Biochemist: The site offers a patch of hydrophobic side chains, an exposed strand edge and a cluster of charges, so a binder has to cover greasy surface while satisfying polar groups close by. The target is peptide-methionine (R)-S-oxide reductase from Rhabditida, and the binder is a nanobody, each numbered sequentially along its chain.

The target sequence: MKVLPPETYEVARNSGTEPAFSGAFDKFFEKGRYMCLCCGAELFNSDSKYWSGCGWPAFSKSIDNDLNIVRVPDNSHGMKRVEVKCKNCNAHLGHVFDDGPKETGERYCINSVCMAFEKAE

The starting nanobody: QVQLQESGGGLVQAGGSLRLSCAASGGSSRIPTMAWFRQAPGKAREFAAGIFTAKSRTDYEDSVKGRFTISRDNAKNTMYLQMNSLKPEDTAVYYCAADYVFDRRGWRRESSYDYWGKGTQVTVSS

Predicted complex (target, then binder):
Amino acid sequence: MKVLPPETYEVARNSGTEPAFSGAFDKFFEKGRYMCLCCGAELFNSDSKYWSGCGWPAFSKSIDNDLNIVRVPDNSHGMKRVEVKCKNCNAHLGHVFDDGPKETGERYCINSVCMAFEKAE
Amino acid sequence: QVQLQESGGGLVQAGGSLRLSCAASGGSSRIPTMAWFRQAPGKAREFAAGIFTAKSRTDYEDSVKGRFTISRDNAKNTMYLQMNSLKPEDTAVYYCAADYVFDRRGWRRESSYDYWGKGTQVTVSS
Repeated sequence: MKVLPPETYEVARNSGTEPAFSGAFDKFFEKGRYMCLCCGAELFNSDSKYWSGCGWPAFSKSIDNDLNIVRVPDNSHGMKRVEVKCKNCNAHLGHVFDDGPKETGERYCINSVCMAFEKAE
Repeated sequence: QVQLQESGGGLVQAGGSLRLSCAASGGSSRIPTMAWFRQAPGKAREFAAGIFTAKSRTDYEDSVKGRFTISRDNAKNTMYLQMNSLKPEDTAVYYCAADYVFDRRGWRRESSYDYWGKGTQVTVSS
């Protein structure tokens, strides 16, 4: 796979999807908090991150039941999906699906380029 | 792969100013943790200033506080270091460093940064 091109940068700004298995947080499982890259709103704890095998960071739940996340119907590209955006700054984050782990039933599939990570104390 | 390119170094008289730039390419233009390190002749490379854009936090080594200002222009994918009131002891090669992970306790450590530029020379004459 080639060096990450400018379209990876465009994902966070243009509601796109980064290439599978290309993100900094795809195979990353350090303890800490994931925040919106644009505004710093807290989005996910590492405790909810799991390996889904789909090629993007996956979370089974958000911090405080979508405290900083808004869900928007997304019919782009001929698909019916649910977009998730930062509630504070409206930045695109990714999508949520109903095929997640049994405890929540949900899978947040989030673009690595939309997140910043702060390592736990 | 992220590439970092410094510019803006040069020769300046004591009391003068320079502005360093670090342009990021080959990856995300918004790498959340970025920093400037410097290496004076015969000395180890050491932290000068850092910025964590997700929470707009900055940090400065004590000897540069009040004289250096780190900032970022997201539209140009570029970090800056404004250096004012320069002293001969500021003479060093200045390196841009970056990482996707922010570690508050390790902010000033070289080992916290995976990506590095080649450096730009700053020389302050008396």

How do they meet?

Structural biologist: Every structure and outcome here is computed rather than measured, with each mutation's effect deduced from how a model rates the predicted interface. The binder's CDR1 and CDR2 cover the target's Met35, Leu37 and Ala116, while CDR3 runs along target residues Phe117 to Glu121. Each round is compared with the baseline, the best design so far.

Biochemist: What comes of S29F+K55I, in CDR1 and CDR2?

Structural biologist: It performs about the same in silico, so the baseline stays. Binder position 29 has no steady contact either way. Ile55 only grazes the target's Gly40, giving up lysine's packing on Met35 and salt bridge to Glu118, but also removing a positive charge near the target's Arg33. The pose shifts and the binder's Arg104 pairs with Glu118, which may compensate.

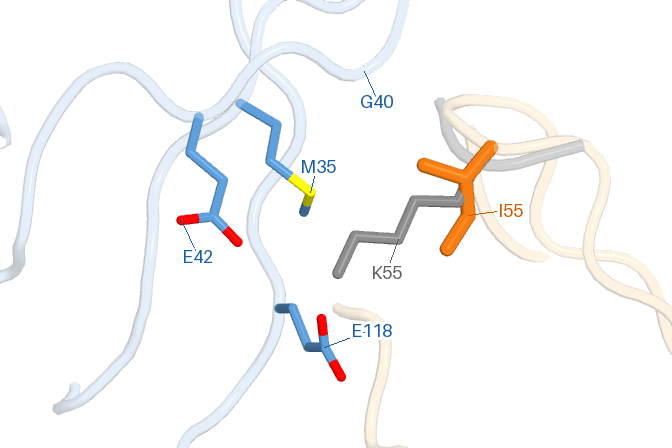
K55I near the target's Met35, Gly40, Glu42 and Glu118, with the old side chain gray, the new one orange and target residues blue. Throughout, dashed lines are the polar contacts of just the one model drawn; only those that persist from model to model count as bonds in the text.

Biochemist: And V101W, in CDR3?

Structural biologist: That is predicted to bind far worse. The binder's Val101 rests against the target's Phe28 and Phe117, and with tryptophan no reliable pose emerges. The indole is probably too large for that space.

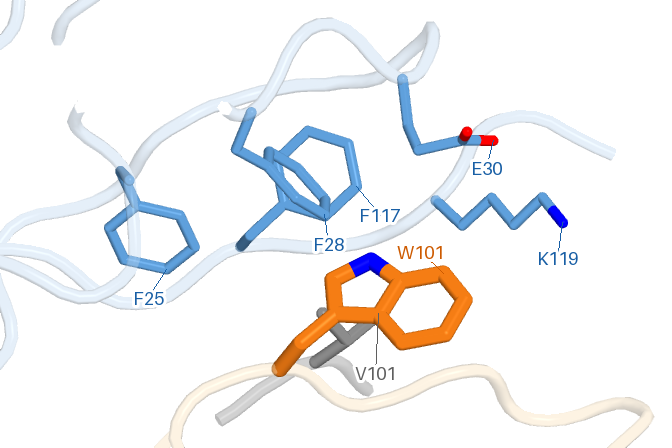
V101W with the target's Phe25, Phe28, Phe117 and Lys119.

Biochemist: What about F102L+R105M, further along that loop?

Structural biologist: The pair is computed to be strongly unfavorable, leaving the pose uncertain. In the baseline, the binder's Phe102 makes backbone hydrogen bonds with the target's Phe117 and Lys119 and lies against Glu118, while Arg105 forms a salt bridge with the target's Glu121. Leucine lacks the flat ring and methionine the charge, and either could matter.

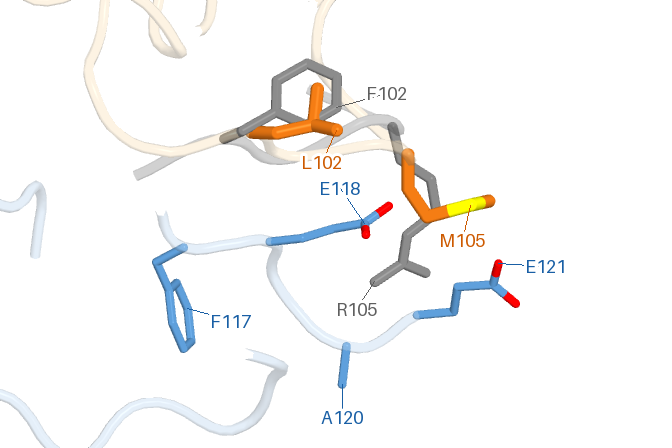
F102L+R105M with the target's Phe117, Glu118 and Glu121.

Biochemist: How does R30E+Y100G fare, in CDR1 and CDR3?

Structural biologist: It underperforms badly in silico, with no dependable pose. The binder's Arg30 normally touches the target's Leu37, and its Tyr100 covers the target's Ala24. Glutamate reverses a charge, while glycine removes a ring and may loosen CDR3; their effects can't be separated.

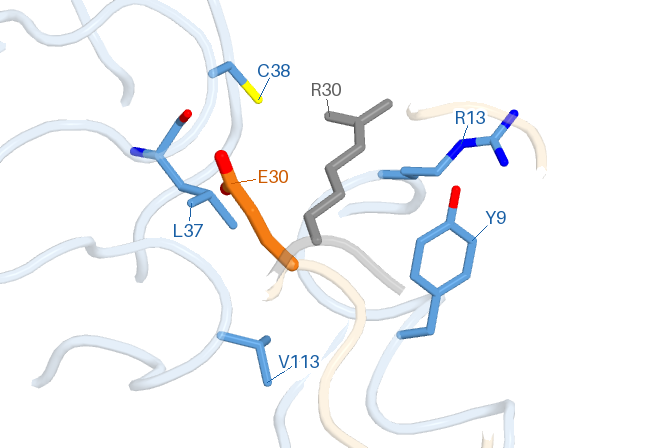
R30E, with the variant laid onto the baseline pose, near the target's Arg13, Leu37 and Val113.

Biochemist: What does D103S do in CDR3?

Structural biologist: It is predicted to bind better and becomes the baseline. Serine gives up aspartate's salt bridge to the target's Lys119, but still packs there and adds a hydrogen bond to the target's Glu121. The pose shifts, and the binder's Lys55 lets go of Glu118. A small neutral hydroxyl plausibly suits a spot between opposite charges better than an acid does.

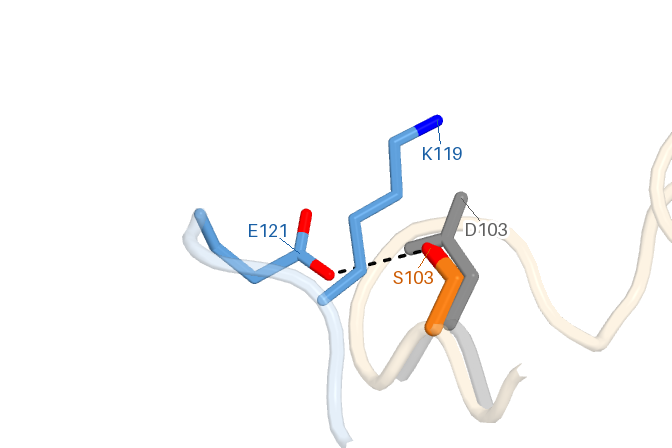
D103S with the target's Lys119 and Glu121.

Biochemist: And F102I+R104K, on either side of that serine?

Structural biologist: Predicted binding is far worse, and the model finds no convincing pose. The baseline has Phe102 paired with the target's strand and Arg104 hydrogen-bonded through backbone to the target's Glu121. Backbone bonds could in principle survive both mutations, so side-chain shape may help position this stretch.

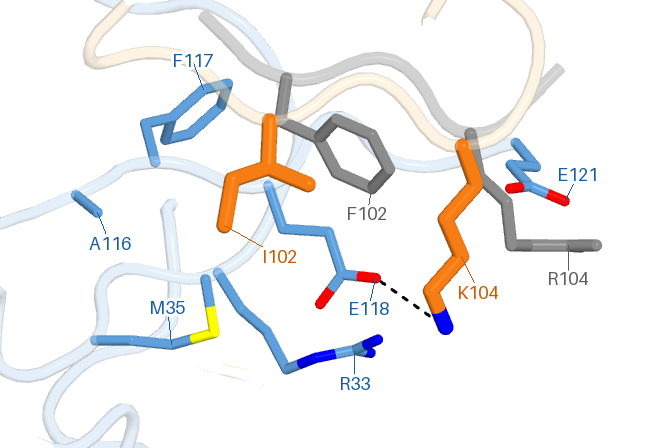
F102I+R104K with the target's Met35, Phe117, Glu118 and Glu121.

Biochemist: What happens with R30N+A54P, in CDR1 and CDR2?

Structural biologist: It outperforms the baseline in silico, and both mutations carry forward. Asn30 touches the target's Leu37, as arginine does. Pro54 trades alanine's backbone hydrogen bond with the target's Gly40 for broader packing, reaching Leu37 and Ala116 as well as Met35. In the shifted pose the binder's Thr53 also meets Leu37, while its Lys55 leaves the target's Met35 and Glu42. Proline's compact ring seems suited to this hydrophobic patch, though Asn30 may share the credit.

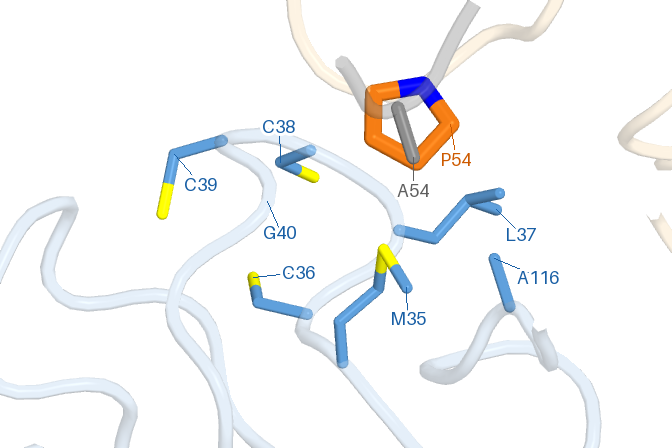
A54P with the target's Met35, Leu37, Gly40 and Ala116.

Biochemist: What about F52L, also in CDR2?

Structural biologist: That is computed to be unfavorable. The binder's Phe52 lies against the target's Met35 and Ala116, whereas leucine holds no lasting contact, and the binder's Pro32 loses the target's Leu37 too. Being hydrophobic apparently isn't enough without the ring's reach.

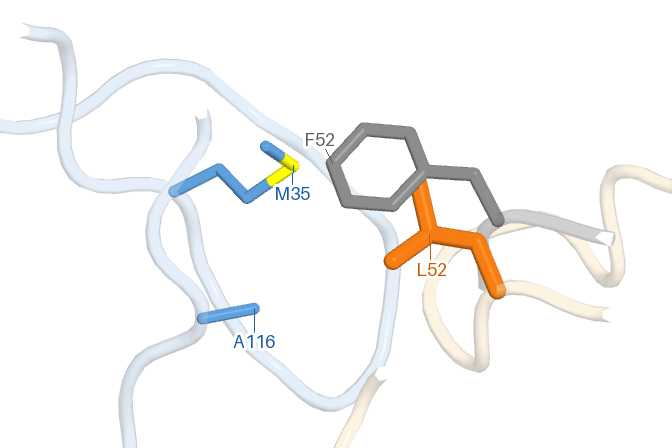
F52L with the target's Met35 and Ala116.

Biochemist: And R57Y, in the same loop?

Structural biologist: Predicted binding is essentially unchanged, so arginine stays. Its salt bridge to the target's Glu118 disappears, and tyrosine finds no steady partner. The binder's Lys55 gains contacts with the target's Met35 and Gly40, while its Thr53 and Val101 lose the target's Leu37 and Lys119, respectively. That salt bridge looks dispensable.

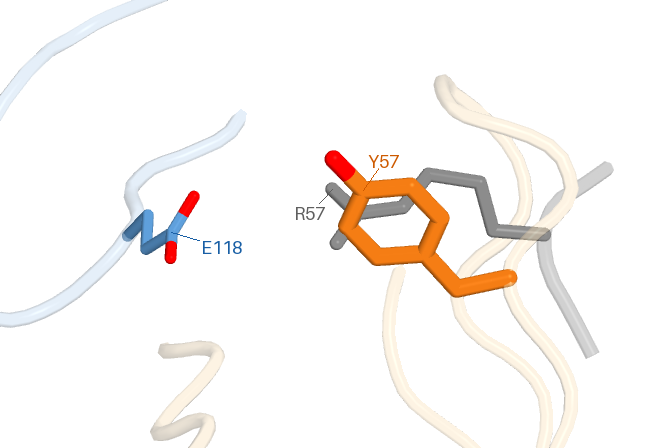
R57Y with the target's Glu118.

Biochemist: How does S28H+R105K do, in CDR1 and CDR3?

Structural biologist: It is computed to be neutral and isn't kept. Where the binder's Ser28 just brushes the target's Val113, histidine packs against it and hydrogen-bonds to the backbone of the target's Ser22. Lys105 keeps arginine's contact with the target's Glu121 and adds hydrogen bonds. The contacts don't explain why no gain follows.

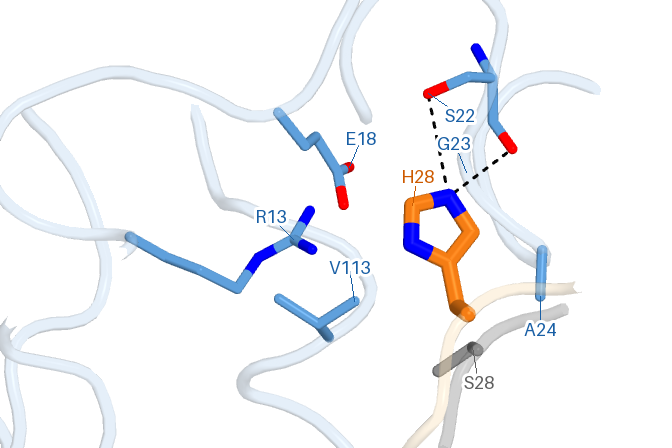
S28H with the target's Ser22, Ala24 and Val113.

Biochemist: What comes of P54F+S103A?

Structural biologist: It is predicted to bind far worse, with no trustworthy pose. Phenylalanine may crowd the target's Met35, Leu37 and Ala116, where Pro54 fits, and alanine lacks the hydroxyl that Ser103 offers the target's Glu121. Either might be responsible.

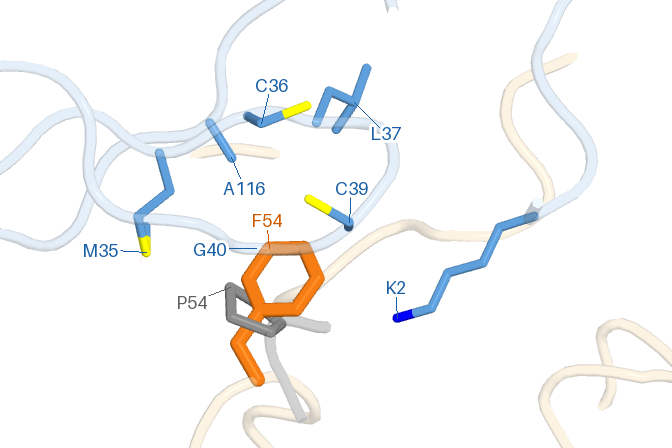
P54F with the target's Met35, Leu37, Gly40 and Ala116.

Biochemist: And P54R+F102L?

Structural biologist: This pair underperforms severely in silico, and its pose is unresolved. Arginine replaces a compact residue on the target's hydrophobic patch with a long, charged one, while leucine removes the ring lying against the target's Glu118. Both parts of the interface may suffer.

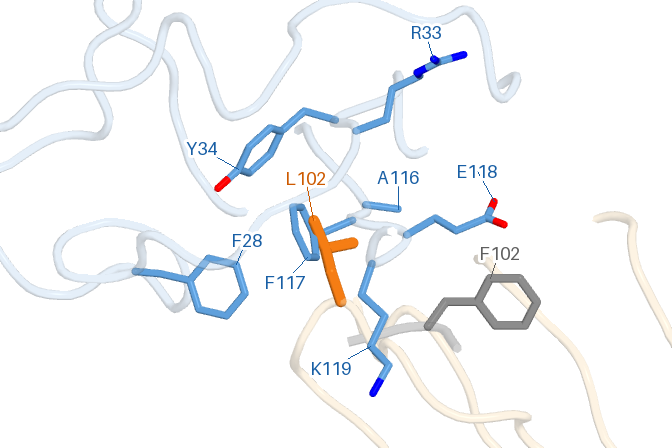
F102L, with the variant laid onto the baseline pose, near the target's Phe117, Glu118 and Lys119.

Biochemist: What does N30I+Y100T do?

Structural biologist: It is predicted to bind worse. Ile30 keeps the target's Leu37 and adds Pro5, but Thr100 loses tyrosine's contact with the target's Ala24 and only skims Phe25 and Phe117. Despite some new contacts elsewhere, the binder's Pro32 and Thr53 come off Leu37, and its Val101 off Lys119. The added packing may not make up for these central losses.

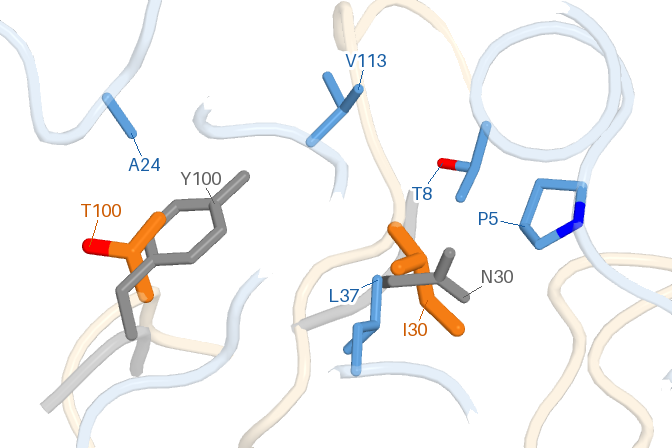
N30I+Y100T with the target's Pro5, Ala24, Leu37 and Val113.

Biochemist: What about T53Q+R104G, in CDR2 and CDR3?

Structural biologist: The combination is computed to be highly unfavorable. Gln53 still touches the target's Leu37, but Gly104 loses the salt bridge to the target's Glu118 and the backbone hydrogen bond to Glu121. The binder's Pro32, Pro54 and Ser103 also lose packing. That suggests Arg104 helps anchor CDR3, although glutamine could contribute to the decline.

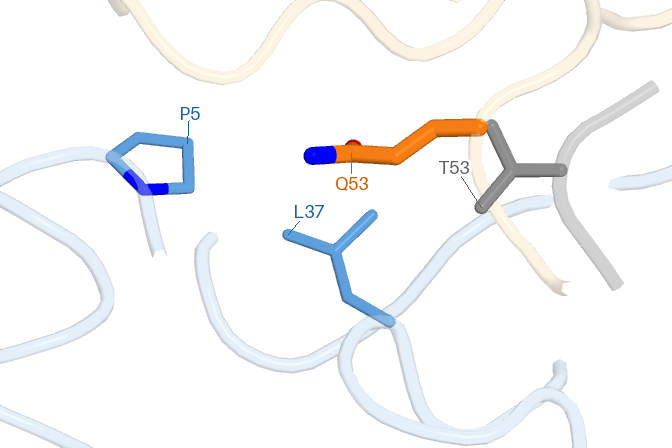
T53Q with the target's Pro5 and Leu37.

Biochemist: And Y100F by itself?

Structural biologist: It ties with the baseline in silico, so tyrosine remains. Phenylalanine keeps the contact with the target's Ala24 and also touches Phe25. The hydroxyl seems to add little.

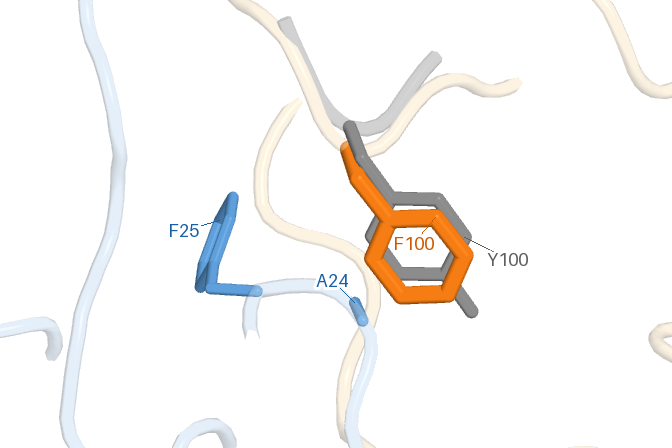
Y100F with the target's Ala24 and Phe25.

Biochemist: How does F52V+S103G fare?

Structural biologist: Far worse binding is predicted, without a credible pose. Valine is shorter even than leucine, so it probably can't replace Phe52 against the target's Met35 and Ala116. Glycine also drops the side chain that meets the target's Lys119 and Glu121.

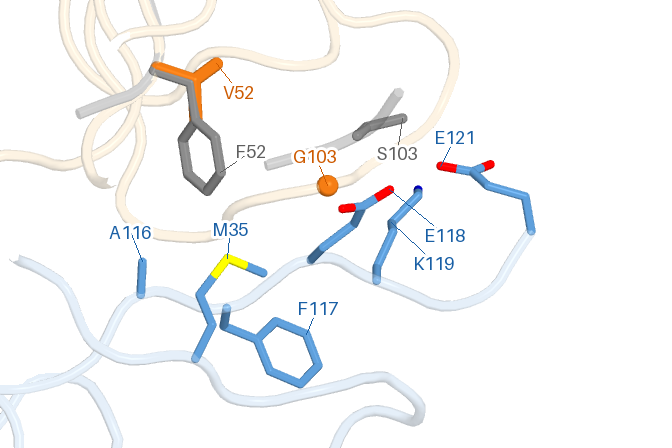
F52V+S103G, with the variant laid onto the baseline pose, near the target's Met35, Ala116, Lys119 and Glu121.

Biochemist: What happens with P54F+S103E?

Structural biologist: It underperforms by a wide margin in silico. In a shifted pose, Phe54 keeps the target's Leu37 but trades Met35 and Ala116 for Cys39 and Gly40, and the binder's Phe52 and Thr53 lose packing. Glu103 swaps the hydrogen bond with the target's Glu121 for a salt bridge with Lys119, and the binder's Lys55 and Arg104 gain salt bridges too. Those ion pairs apparently can't offset the disturbed fit.

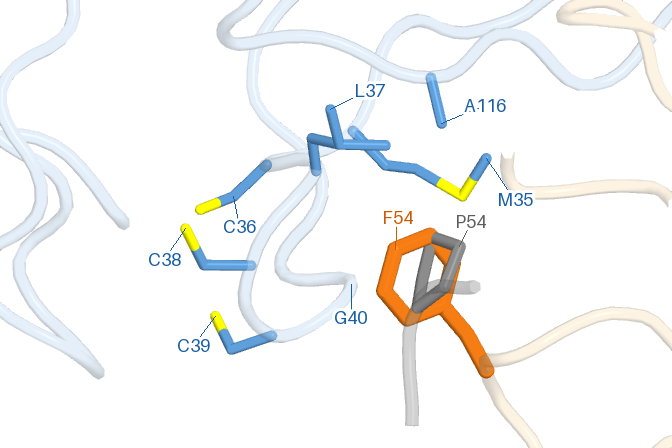
P54F with the target's Met35, Leu37, Cys39, Gly40 and Ala116.

Biochemist: And S28Q+D99S, in CDR1 and CDR3?

Structural biologist: It is computed to be favorable and becomes the baseline. Unlike serine, Gln28 settles against the target's Ser112 and Val113 and hydrogen-bonds to the backbone of Ala24. Binder position 99 has no steady contact before or after. Glutamine's reach is a plausible explanation, but removing aspartate's charge could help indirectly.

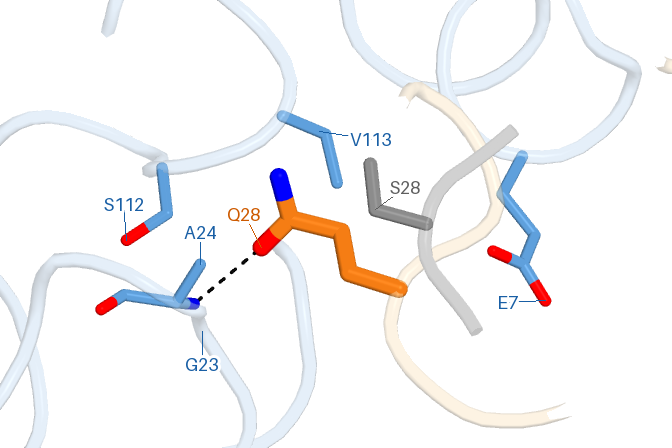
S28Q with the target's Ala24, Ser112 and Val113.

Biochemist: Which design comes out best overall?

Structural biologist: That one, carrying S28Q+R30N+A54P+D99S+D103S. It is predicted to bind far better than the start, with a confidently modelled interface.

Its sequence: QVQLQESGGGLVQAGGSLRLSCAASGGQSNIPTMAWFRQAPGKAREFAAGIFTPKSRTDYEDSVKGRFTISRDNAKNTMYLQMNSLKPEDTAVYYCAASYVFSRRGWRRESSYDYWGKGTQVTVSS

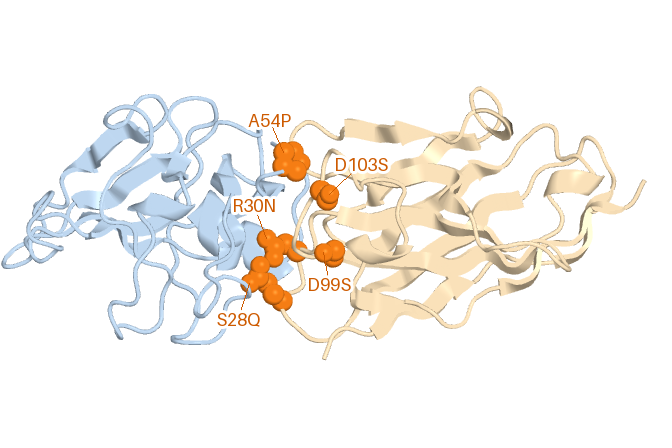
The whole final complex, with the target pale blue, the binder pale orange and side chains that differ from the start as orange spheres.

Biochemist: So what does this target want from a binder?

Structural biologist: The predictions favor close-fitting hydrophobic cover for the target's Met35, Leu37 and Ala116, supplied by the binder's Pro32, aromatic Phe52 and compact Pro54. In CDR3 they favor an aromatic ring at 100, a modest hydrophobic side chain at 101, and Phe102 paired with the target's strand. A small hydroxyl at 103 suits the target's Lys119 and Glu121, and Arg104 serves its Glu118. At the edge, the binder's Gln28 adds packing and a hydrogen bond. The support for positions 28, 54, 102 and 104 comes from paired mutations, so it is less certain.

The predictions argue against shrinking binder position 52 or putting tryptophan at 101 and, more tentatively, against bulk at 54, an acid at 103 or losing the rings at 100 and 102. Salt bridges from binder positions 55 and 57 look optional, and adding ion pairs at the expense of fit is not favored.